The target is a SiaC family regulatory phosphoprotein domain-containing protein from Bacteroidota, possibly a single domain of it. The site is a mostly helical surface with adjoining loops, mixing hydrophobic and charged residues.

Target sequence: MDTLIIQATAQTPLINLNSATGIMEIKGRSIPDDPEAFWGSVLTWFDNYMKNPSDETLVKIDLEYFNITSSKRILFLLYKLNELVDSGKKAKVEWYYRQSDEDMYEVGQDYAFMVRVPFDFREYSDNDLVVA

Starting nanobody: EVQLVESGGGLVQPGRSLTLSCAASGFKLDDYISGWYRQAPGKQRELVAAIDDGLTAYADSVKGRFTISRDNAKNSIYLQMNSLRPEDTALYYCAIFHFGLSYGGKLSFYIYWGQGTQVTVSS

The two are predicted to dock like this:
């Protein structure tokens, strides 16, 4: 199946979903004008990916901000990743957050509690120090 | 007062069906993601099914056998459980996911749980 690439805008994140490598990247800000249209394409791509997934899947979630409607769609994306774990495939979410953004860290922990796909929390800072 | 009340659990033989209901009061379900979780003794609580605005998600172990639905007019969610197996034995919880903005505009995430209804599948 084809790679899905959506370039980032001021209101929507970069989407780079590569079925051949199993590496999926979601990066930037998510405040789309039409959240059903934007996230619907991503969720549909994952539905097709689940039909013949890679042995290992890594989803990098690197969002500086996302609104309420995006948060609901992200949960459904994470629910789809449970299918990989349940089928015996390796899967992991890398959840990125800025050191000063405790709320983004806590939101990631809430998501991790609700799903079976494992989370790896990745802290970053403007001062080149990574504290985890 | 905000309440979630599950009903419809019971003892049933393998291969039979049950319908679980969850009635919500004090808020409207159509604003939230709704779901069913279950917890068997000695196991972690796991997602069974979730629904929001036409999107559904199911645990692999129940796909094709269980169906989640929501009736916004009755402010209720349902779980139709067909072809029940002994491994479906668990305490089943209705759950509502609330995403909101707290003071200062930060995203917050809350889960409201019902008290649970027991489903036991035994021959």
């Amino acid at each position: 199946m084809d790679t899905l690439i959506i370039q980032a805008t001021a209101q929507t994140p970069l989407i780079n979903l590569n079925s051949a490598t199993g590496i999926m990247e979601i990066k930037g800000r998510s405040i789309p004008d039409d959240p059903e249209a934007f996230w619907g394409s991503v969720l549909t791509w994952f539905d097709n990916y689940m039909k013949n997934p890679s042995d290992e899947t890594l989803v990098k979630i690197d969002l500086e901000y996302f609104n309420i409607t995006s948060s609901k769609r992200i949960l459904f994306l994470l629910y789809k990743l449970n299918e990989l774990v349940d089928s015996g495939k390796k899967a992991k979410v890398e959840w990125y957050y800025r050191q000063s953004d405790e709320d983004m860290y806590e939101v990631g922990q809430d998501y991790a509690f609700m799903v079976r796909v494992p989370f790896d929390f990745r802290e970053y800072s403007d001062n080149d120090l990574v504290v985890a | 007062e905000v309440q979630l009340v599950e009903s419809g659990g019971g003892l049933v033989q393998p291969g039979r069906s049950l319908t679980l209901s969850c009635a919500a009061s004090g808020f409207k379900l159509d604003d939230y993601i709704s779901g069913w979780y279950r917890q068997a003794p000695g196991k972690q609580r796991e997602l069974v099914a979730a629904i929001d605005d036409g999107l559904t998600a199911y645990a692999d172990s129940v796909k094709g056998r269980f169906t989640i639905s929501r009736d916004n007019a009755k402010n209720s969610i349902y779980l139709q459980m067909n072809s029940l197996r002994p491994e479906d034995t668990a305490l089943y919880y209705c759950a509502i996911f609330h995403f909101g903005l707290s003071y200062g505009g930060k995203l917050s995430f809350y889960i409201y749980w019902g008290q649970g209804t027991q489903v036991t599948v035994s021959s």

Numbering is sequential along each chain and follows no antibody scheme. Every structure and binding change here is computed, not measured. Each step edits the template, the best design so far.

The first step puts arginine in place of the binder's Gly104, which has no steady contact, and valine in place of Leu107, which touches target Phe66, Ile68, Ser71 and Val107. The pair is predicted to strengthen binding and becomes the template. The valine lies against target Phe66, Asn67 and Ile68, while the arginine grazes target Glu102 and Asp103. Either loop fit or charge attraction could be responsible.

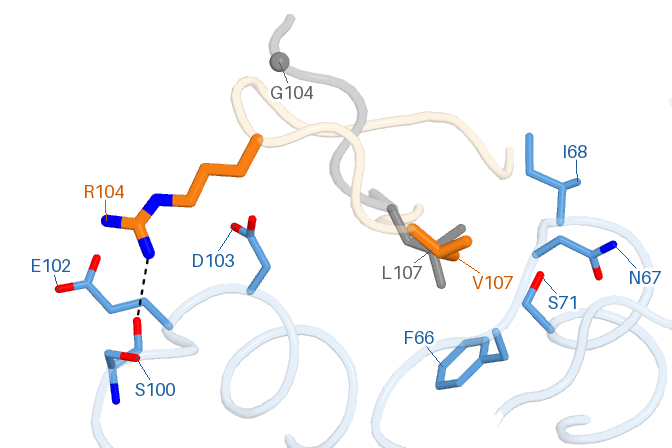
Valine in place of Leu107 and arginine in place of Gly104, old side chains gray and new orange, with target Phe66, Ile68, Glu102 and Asp103 in blue. Each close-up shows one of several predicted models, with close polar atoms joined by dashes; a bond that most other predictions lack is treated as absent in the text.

Next come isoleucine in place of Ala50 and arginine in place of Ala57, where both alanines touch target Phe76 and Tyr79, plus histidine in place of Gly100 and lysine in place of Arg104, both marginal contacts. The design underperforms in silico. Arg57 forms salt bridges with target Asp47 and Glu83 but approaches target Lys80, and framework bonds to target Met114 and Arg116 disappear. Repulsion or crowding may outweigh the gains.

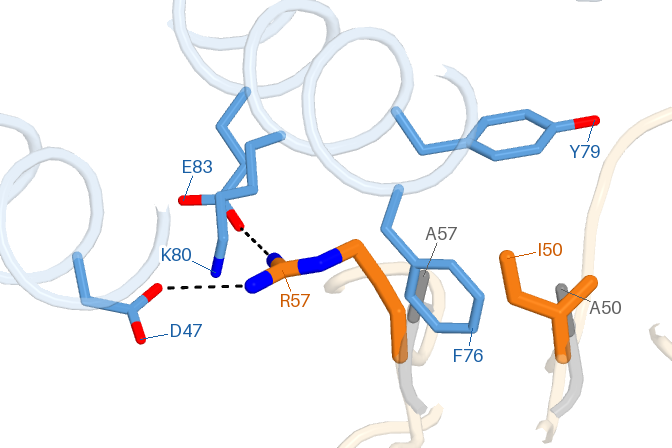
Arginine in place of Ala57 and isoleucine in place of Ala50, with target Phe76, Tyr79 and Lys80.

Tyrosine goes in place of Leu101, which rests on target Ile68. The predicted effect is positive, and the edit is kept. Tyrosine preserves that contact and adds a hydrogen bond to the Ile68 backbone, while the binder's Gly105 backbone bonds to target Tyr65. These bonds may help seat the CDR3 loop.

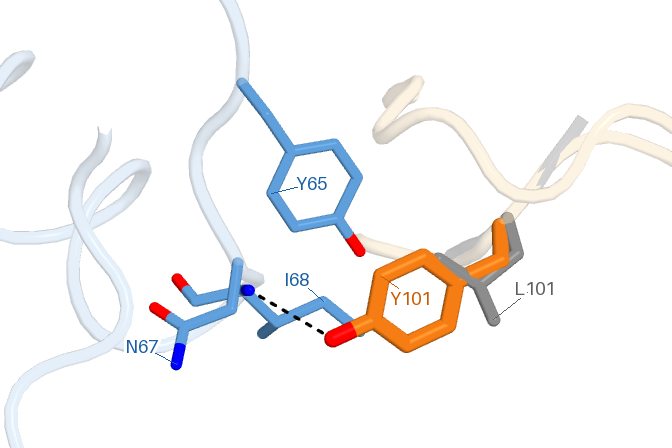
Tyrosine in place of Leu101, with target Tyr65, Asn67 and Ile68.

Asparagine is tried in place of Lys106, which touches target Tyr65 and Asp103 and pairs with target Asp101. Predicted binding is about the same, so the template stays. A new hydrogen bond to target Asp103 may offset the lost salt bridge.

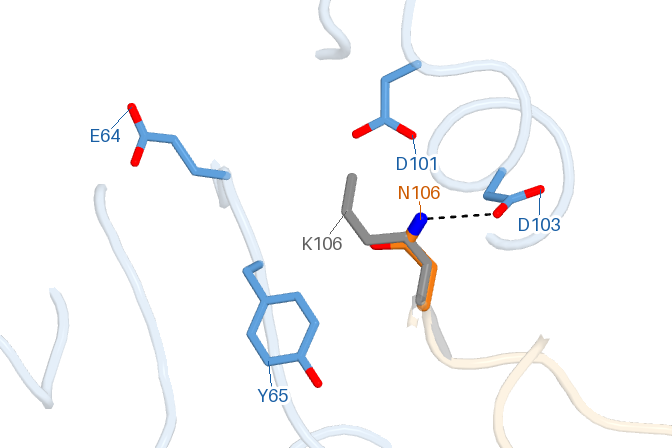
Asparagine in place of Lys106, with target Tyr65, Asp101 and Asp103.

Arginine goes in place of Ser102, a hydrogen-bond partner of target Asp103. This is expected to be a weaker binder. Arginine makes salt bridges with target Glu106 and Asp110, but the hydrogen bond goes, and binder Phe109 leaves target Val107. Salt bridges compete with water and may not repay those losses.

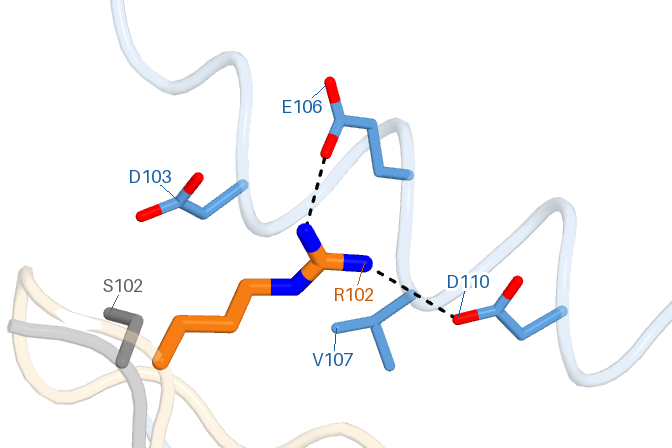
Arginine in place of Ser102, with target Asp103, Glu106 and Asp110.

The next step puts glycine in place of that same Ser102 and histidine in place of Phe109, which covers target Val107, Asp110, Tyr111 and Met114. At positions with little or no contact, it adds glutamate in place of Tyr32 and asparagine in place of Thr56. The predicted effect is negative. Glycine loses the bond to target Asp103, and histidine bonds to target Ser71 but gives up Met114. Either loss could matter.

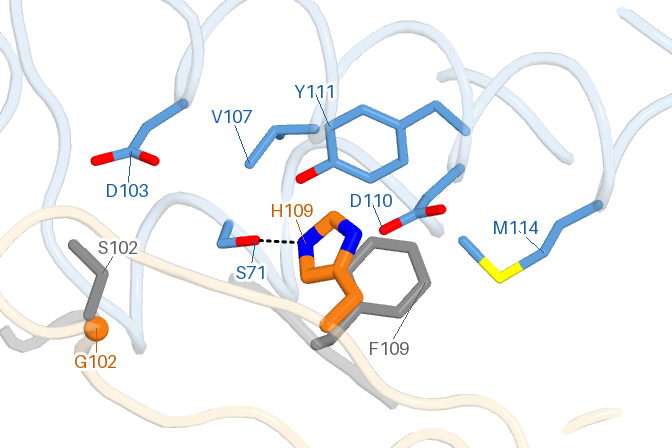
Histidine in place of Phe109 and glycine in place of Ser102, with target Ser71, Asp103 and Met114.

Tyrosine in place of Phe97, which sits on target Leu75 and Met114, is paired with leucine in place of Phe109. Together they are predicted to weaken binding. Tyr97 adds a hydrogen bond to target Tyr79, but Leu109 misses target Val107 and Tyr111, and binder Tyr37 and Trp113 lose their hold on target Met114. Poorer hydrophobic coverage is a plausible cause.

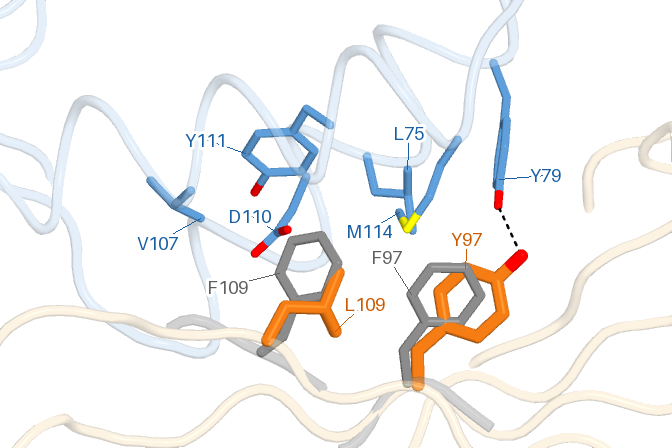
Tyrosine in place of Phe97 and leucine in place of Phe109, with target Leu75, Tyr79 and Met114.

Phenylalanine goes in place of Tyr32, Tyr101 and Arg104. The first has no steady contact, the second bonds to target Ile68, and the third now pairs with target Glu102 and Asp103. Tyrosine also goes in place of Phe99, which touches target Ile68, Ser71 and Lys72. The design heavily underperforms in silico. Phe101 cannot make the hydrogen bond, Phe104 disengages, and Tyr99 loses target Ser71. Removing these polar contacts together probably contributes.

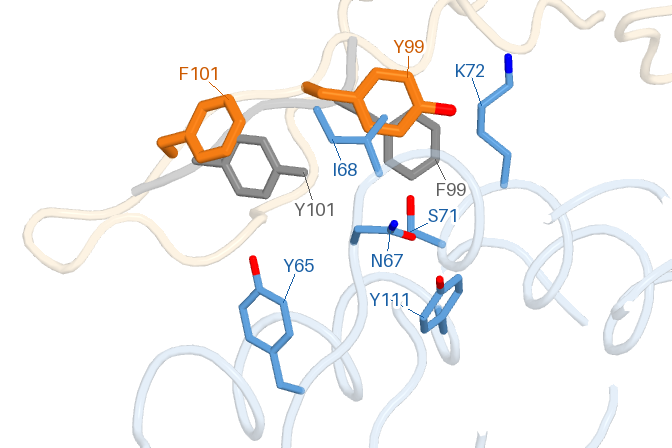
Tyrosine in place of Phe99 and phenylalanine in place of Tyr101, with target Ile68, Ser71 and Lys72.

Another step tries isoleucine in place of Phe109 and valine in place of Ile111, both contacts of target Met114. With them come asparagine in place of Ser102, bonded to target Asp103, and glycine in place of the unengaged Asp53. The result outperforms in silico and becomes the template. Ile109 keeps the phenylalanine's partners, Asn102 keeps the hydrogen bond, and Val111 only brushes target Met114. The contacts do not explain the gain.

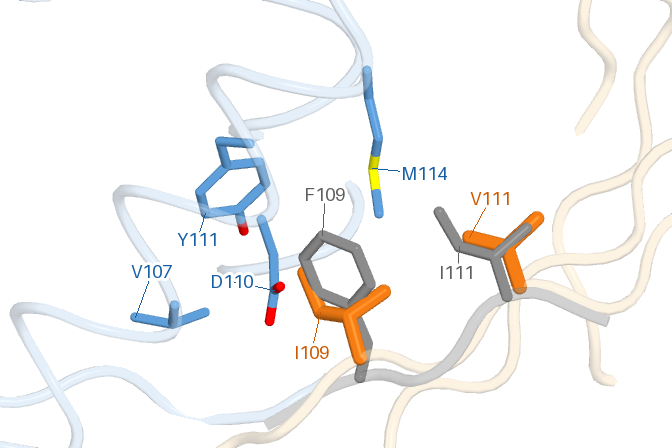
Isoleucine in place of Phe109 and valine in place of Ile111, with target Val107, Asp110, Tyr111 and Met114.

Alanine goes in place of binder Val107, which contacts target Phe66, Asn67, Ile68 and Ser71, and leucine in place of Phe97, on target Leu75 and Met114. Near target Phe76, threonine goes in place of Ile51 and glycine in place of Ala57. A much weaker binder is expected. Ala107 retains only target Phe66, Leu97 only target Met114, and Gly57 scarcely reaches the surface. The smaller side chains probably leave gaps.

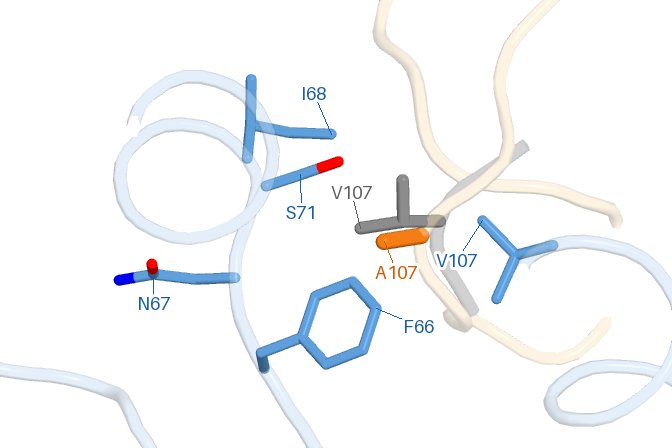
Alanine in place of binder Val107, with target Phe66, Asn67, Ile68 and Ser71.

Tryptophan in place of Tyr101, bonded to target Ile68, accompanies histidine in place of Asn102, asparagine in place of Arg104 and tyrosine in place of Lys106, all three contacts of target Asp103. The predicted effect is strongly negative. Trp101 reaches target Tyr65 and Tyr106 bonds to target Asp101, but the old residues' hydrogen bonds and salt bridges vanish. Added rings seem a poor exchange for that polar network.

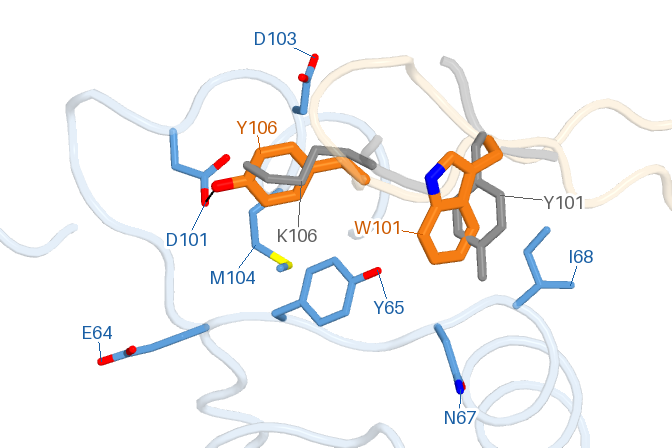
Tyrosine in place of Lys106 and tryptophan in place of Tyr101, with target Tyr65, Ile68, Asp101 and Asp103.

Methionine goes in place of Phe99, on target Ile68, Ser71 and Lys72, and arginine in place of Lys106, paired with target Asp101. Isoleucine goes in place of both the unengaged Leu29 and Leu55, which touches target Arg73 and Phe76. Predicted binding hardly moves, and the template stands. Met99 trades target Ile68 for Leu75, while Ile55 and Arg106 keep the old partners, the latter adding a bond to the target's Glu64 backbone. Similar chemistry appears to serve equally well.

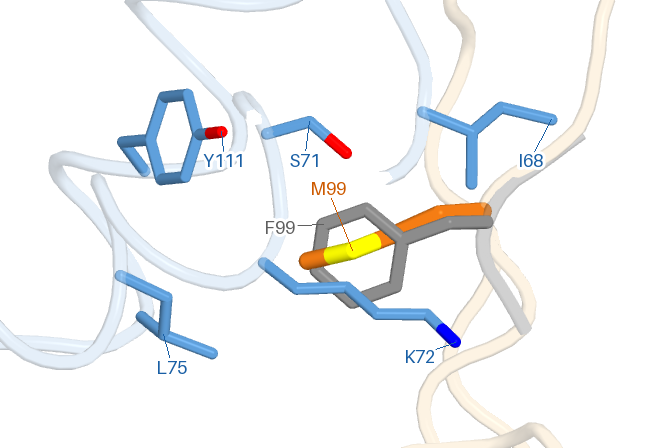
Methionine in place of Phe99, with target Ile68, Ser71, Lys72 and Leu75.

Glycine is tried in place of Asp31, whose backbone bonds to target Lys72, with glutamate in place of Ala57, on target Phe76 and Tyr79. The predicted effect is neutral, and neither is kept. The backbone bond survives, and Glu57 gains a salt bridge to target Lys80. Position 57 apparently has room for a longer, acidic side chain.

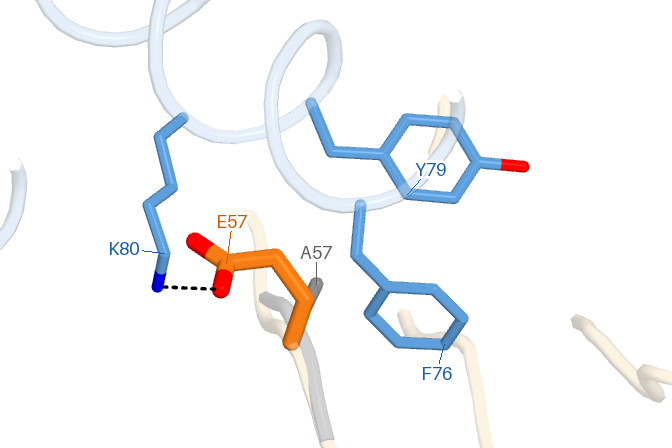
Glutamate in place of Ala57, with target Phe76, Tyr79 and Lys80.

Glycine in place of Phe97 and leucine in place of Ile109 alter two contacts of target Met114. They come with phenylalanine in place of Leu55, on target Arg73 and Phe76, and methionine in place of Phe99 again. The set is predicted to weaken binding sharply. Phe55 gains target Glu36 and Leu43, but Gly97 has no steady contact and Leu109 holds only target Asp110. Lost hydrophobic packing is the likely cost.

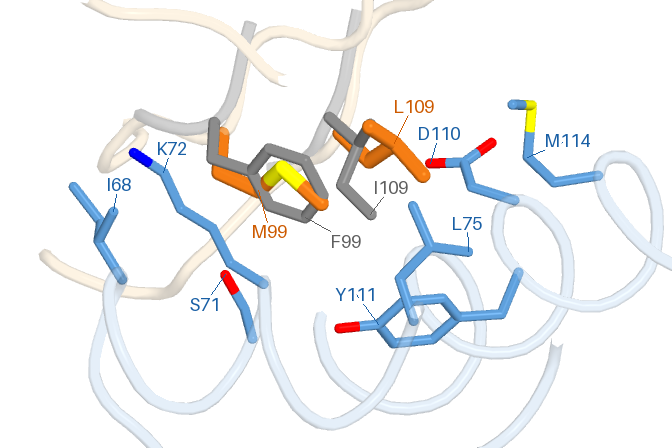
Methionine in place of Phe99 and leucine in place of Ile109, with target Leu75, Asp110 and Met114.

The following edits are asparagine in place of Ala50, methionine in place of Phe97, leucine in place of Phe99 and threonine in place of Gly105. The old residues' partners include target Phe76, Met114, Ile68 and Tyr65, respectively. This is expected to be a far weaker binder. The nanobody cannot be placed reliably on the target, so no contacts are available to explain it.

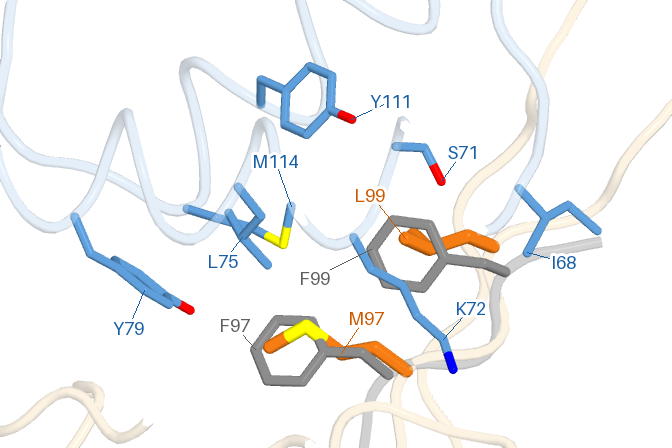
Leucine in place of Phe99 and methionine in place of Phe97, with target Ile68, Leu75 and Met114.

Glutamate goes in place of binder Val107, on the target's Phe66 to Ile68 stretch, and lysine in place of Arg104, paired with target Asp103. Alongside are isoleucine in place of Phe97, on target Leu75 and Met114, and tryptophan in place of Thr56, which grazes target Phe76. In silico, the design underperforms by a wide margin. Ile97 keeps both partners, but Glu107 loses target Asn67 and Ile68 while bonding to Ser71. The salt bridge at 104 and Tyr101's hydrogen bond also go. A charge may be ill suited to this largely hydrophobic patch.

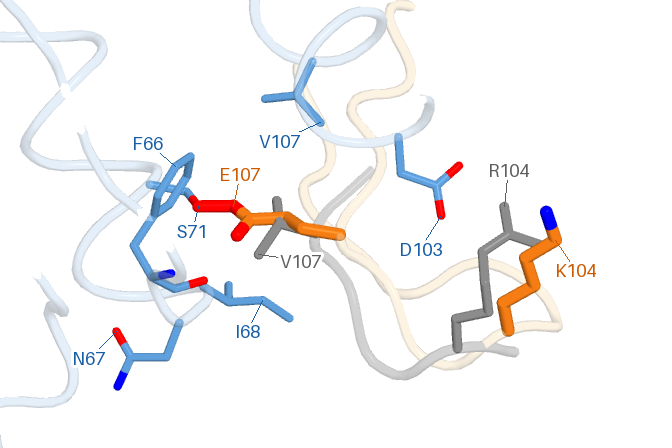
Glutamate in place of binder Val107 and lysine in place of Arg104, with target Phe66, Ile68, Ser71 and Asp103.

Valine goes in place of Ile33 and Leu55, both on target Phe76, with methionine in place of Phe99 and leucine in place of Tyr101, both on target Ile68. Predicted binding is essentially unchanged, and the template stays. The valines keep their partners, Met99 reaches target Leu75, and Leu101 lacks the hydrogen bond. Since tyrosine beat leucine earlier, other changes may compensate here.

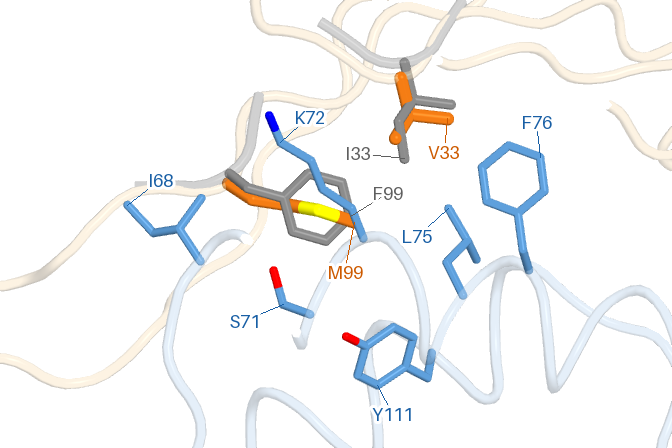
Methionine in place of Phe99 and valine in place of Ile33, with target Lys72, Leu75 and Phe76.

The best design comes from the ninth step and is predicted to bind far more strongly than the start. It carries Gly53, Tyr101, Asn102, Arg104, Val107, Ile109 and Val111.

Final nanobody: EVQLVESGGGLVQPGRSLTLSCAASGFKLDDYISGWYRQAPGKQRELVAAIDGGLTAYADSVKGRFTISRDNAKNSIYLQMNSLRPEDTALYYCAIFHFGYNYRGKVSIYVYWGQGTQVTVSS

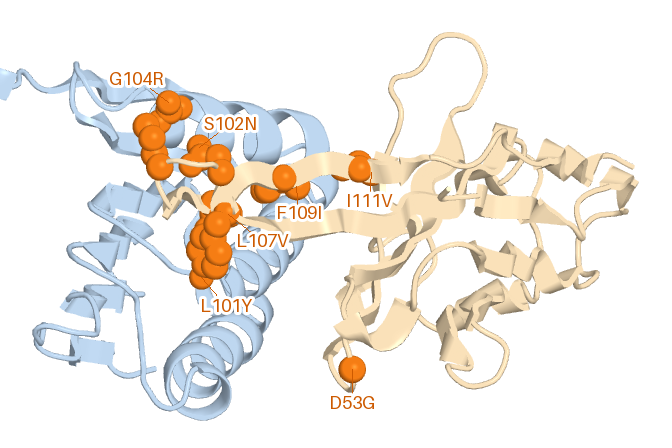
The whole final complex, target pale blue and binder pale orange, with side chains that differ from the start as orange spheres.

The predictions favor a hydrophobic core of binder Phe97 on target Leu75 and Met114, valine at 107 against target Phe66 and Ile68, and isoleucine at 109 across target Val107, Tyr111 and Met114. Every design replacing Phe97 fares worse, though always with other edits present. Binder Ile33, Ala50, Leu55 and Ala57 cover target Phe76, while framework Tyr37 bonds to target Tyr79 and Met114. Positions 33 and 55 tolerate similar aliphatic residues, and 99 tolerates methionine.

Around that core, the predictions favor tyrosine at binder position 101 for the target's Ile68 backbone, and serine or asparagine at 102 for target Asp103. Arginine at 104 also appears useful there, though it is never tested alone, and 106 accepts lysine, arginine or asparagine. They disfavor stripping down the core side chains or making them polar, replacing the loop's polar contacts with aromatic bulk, and adding salt bridges at the expense of existing packing and hydrogen bonds.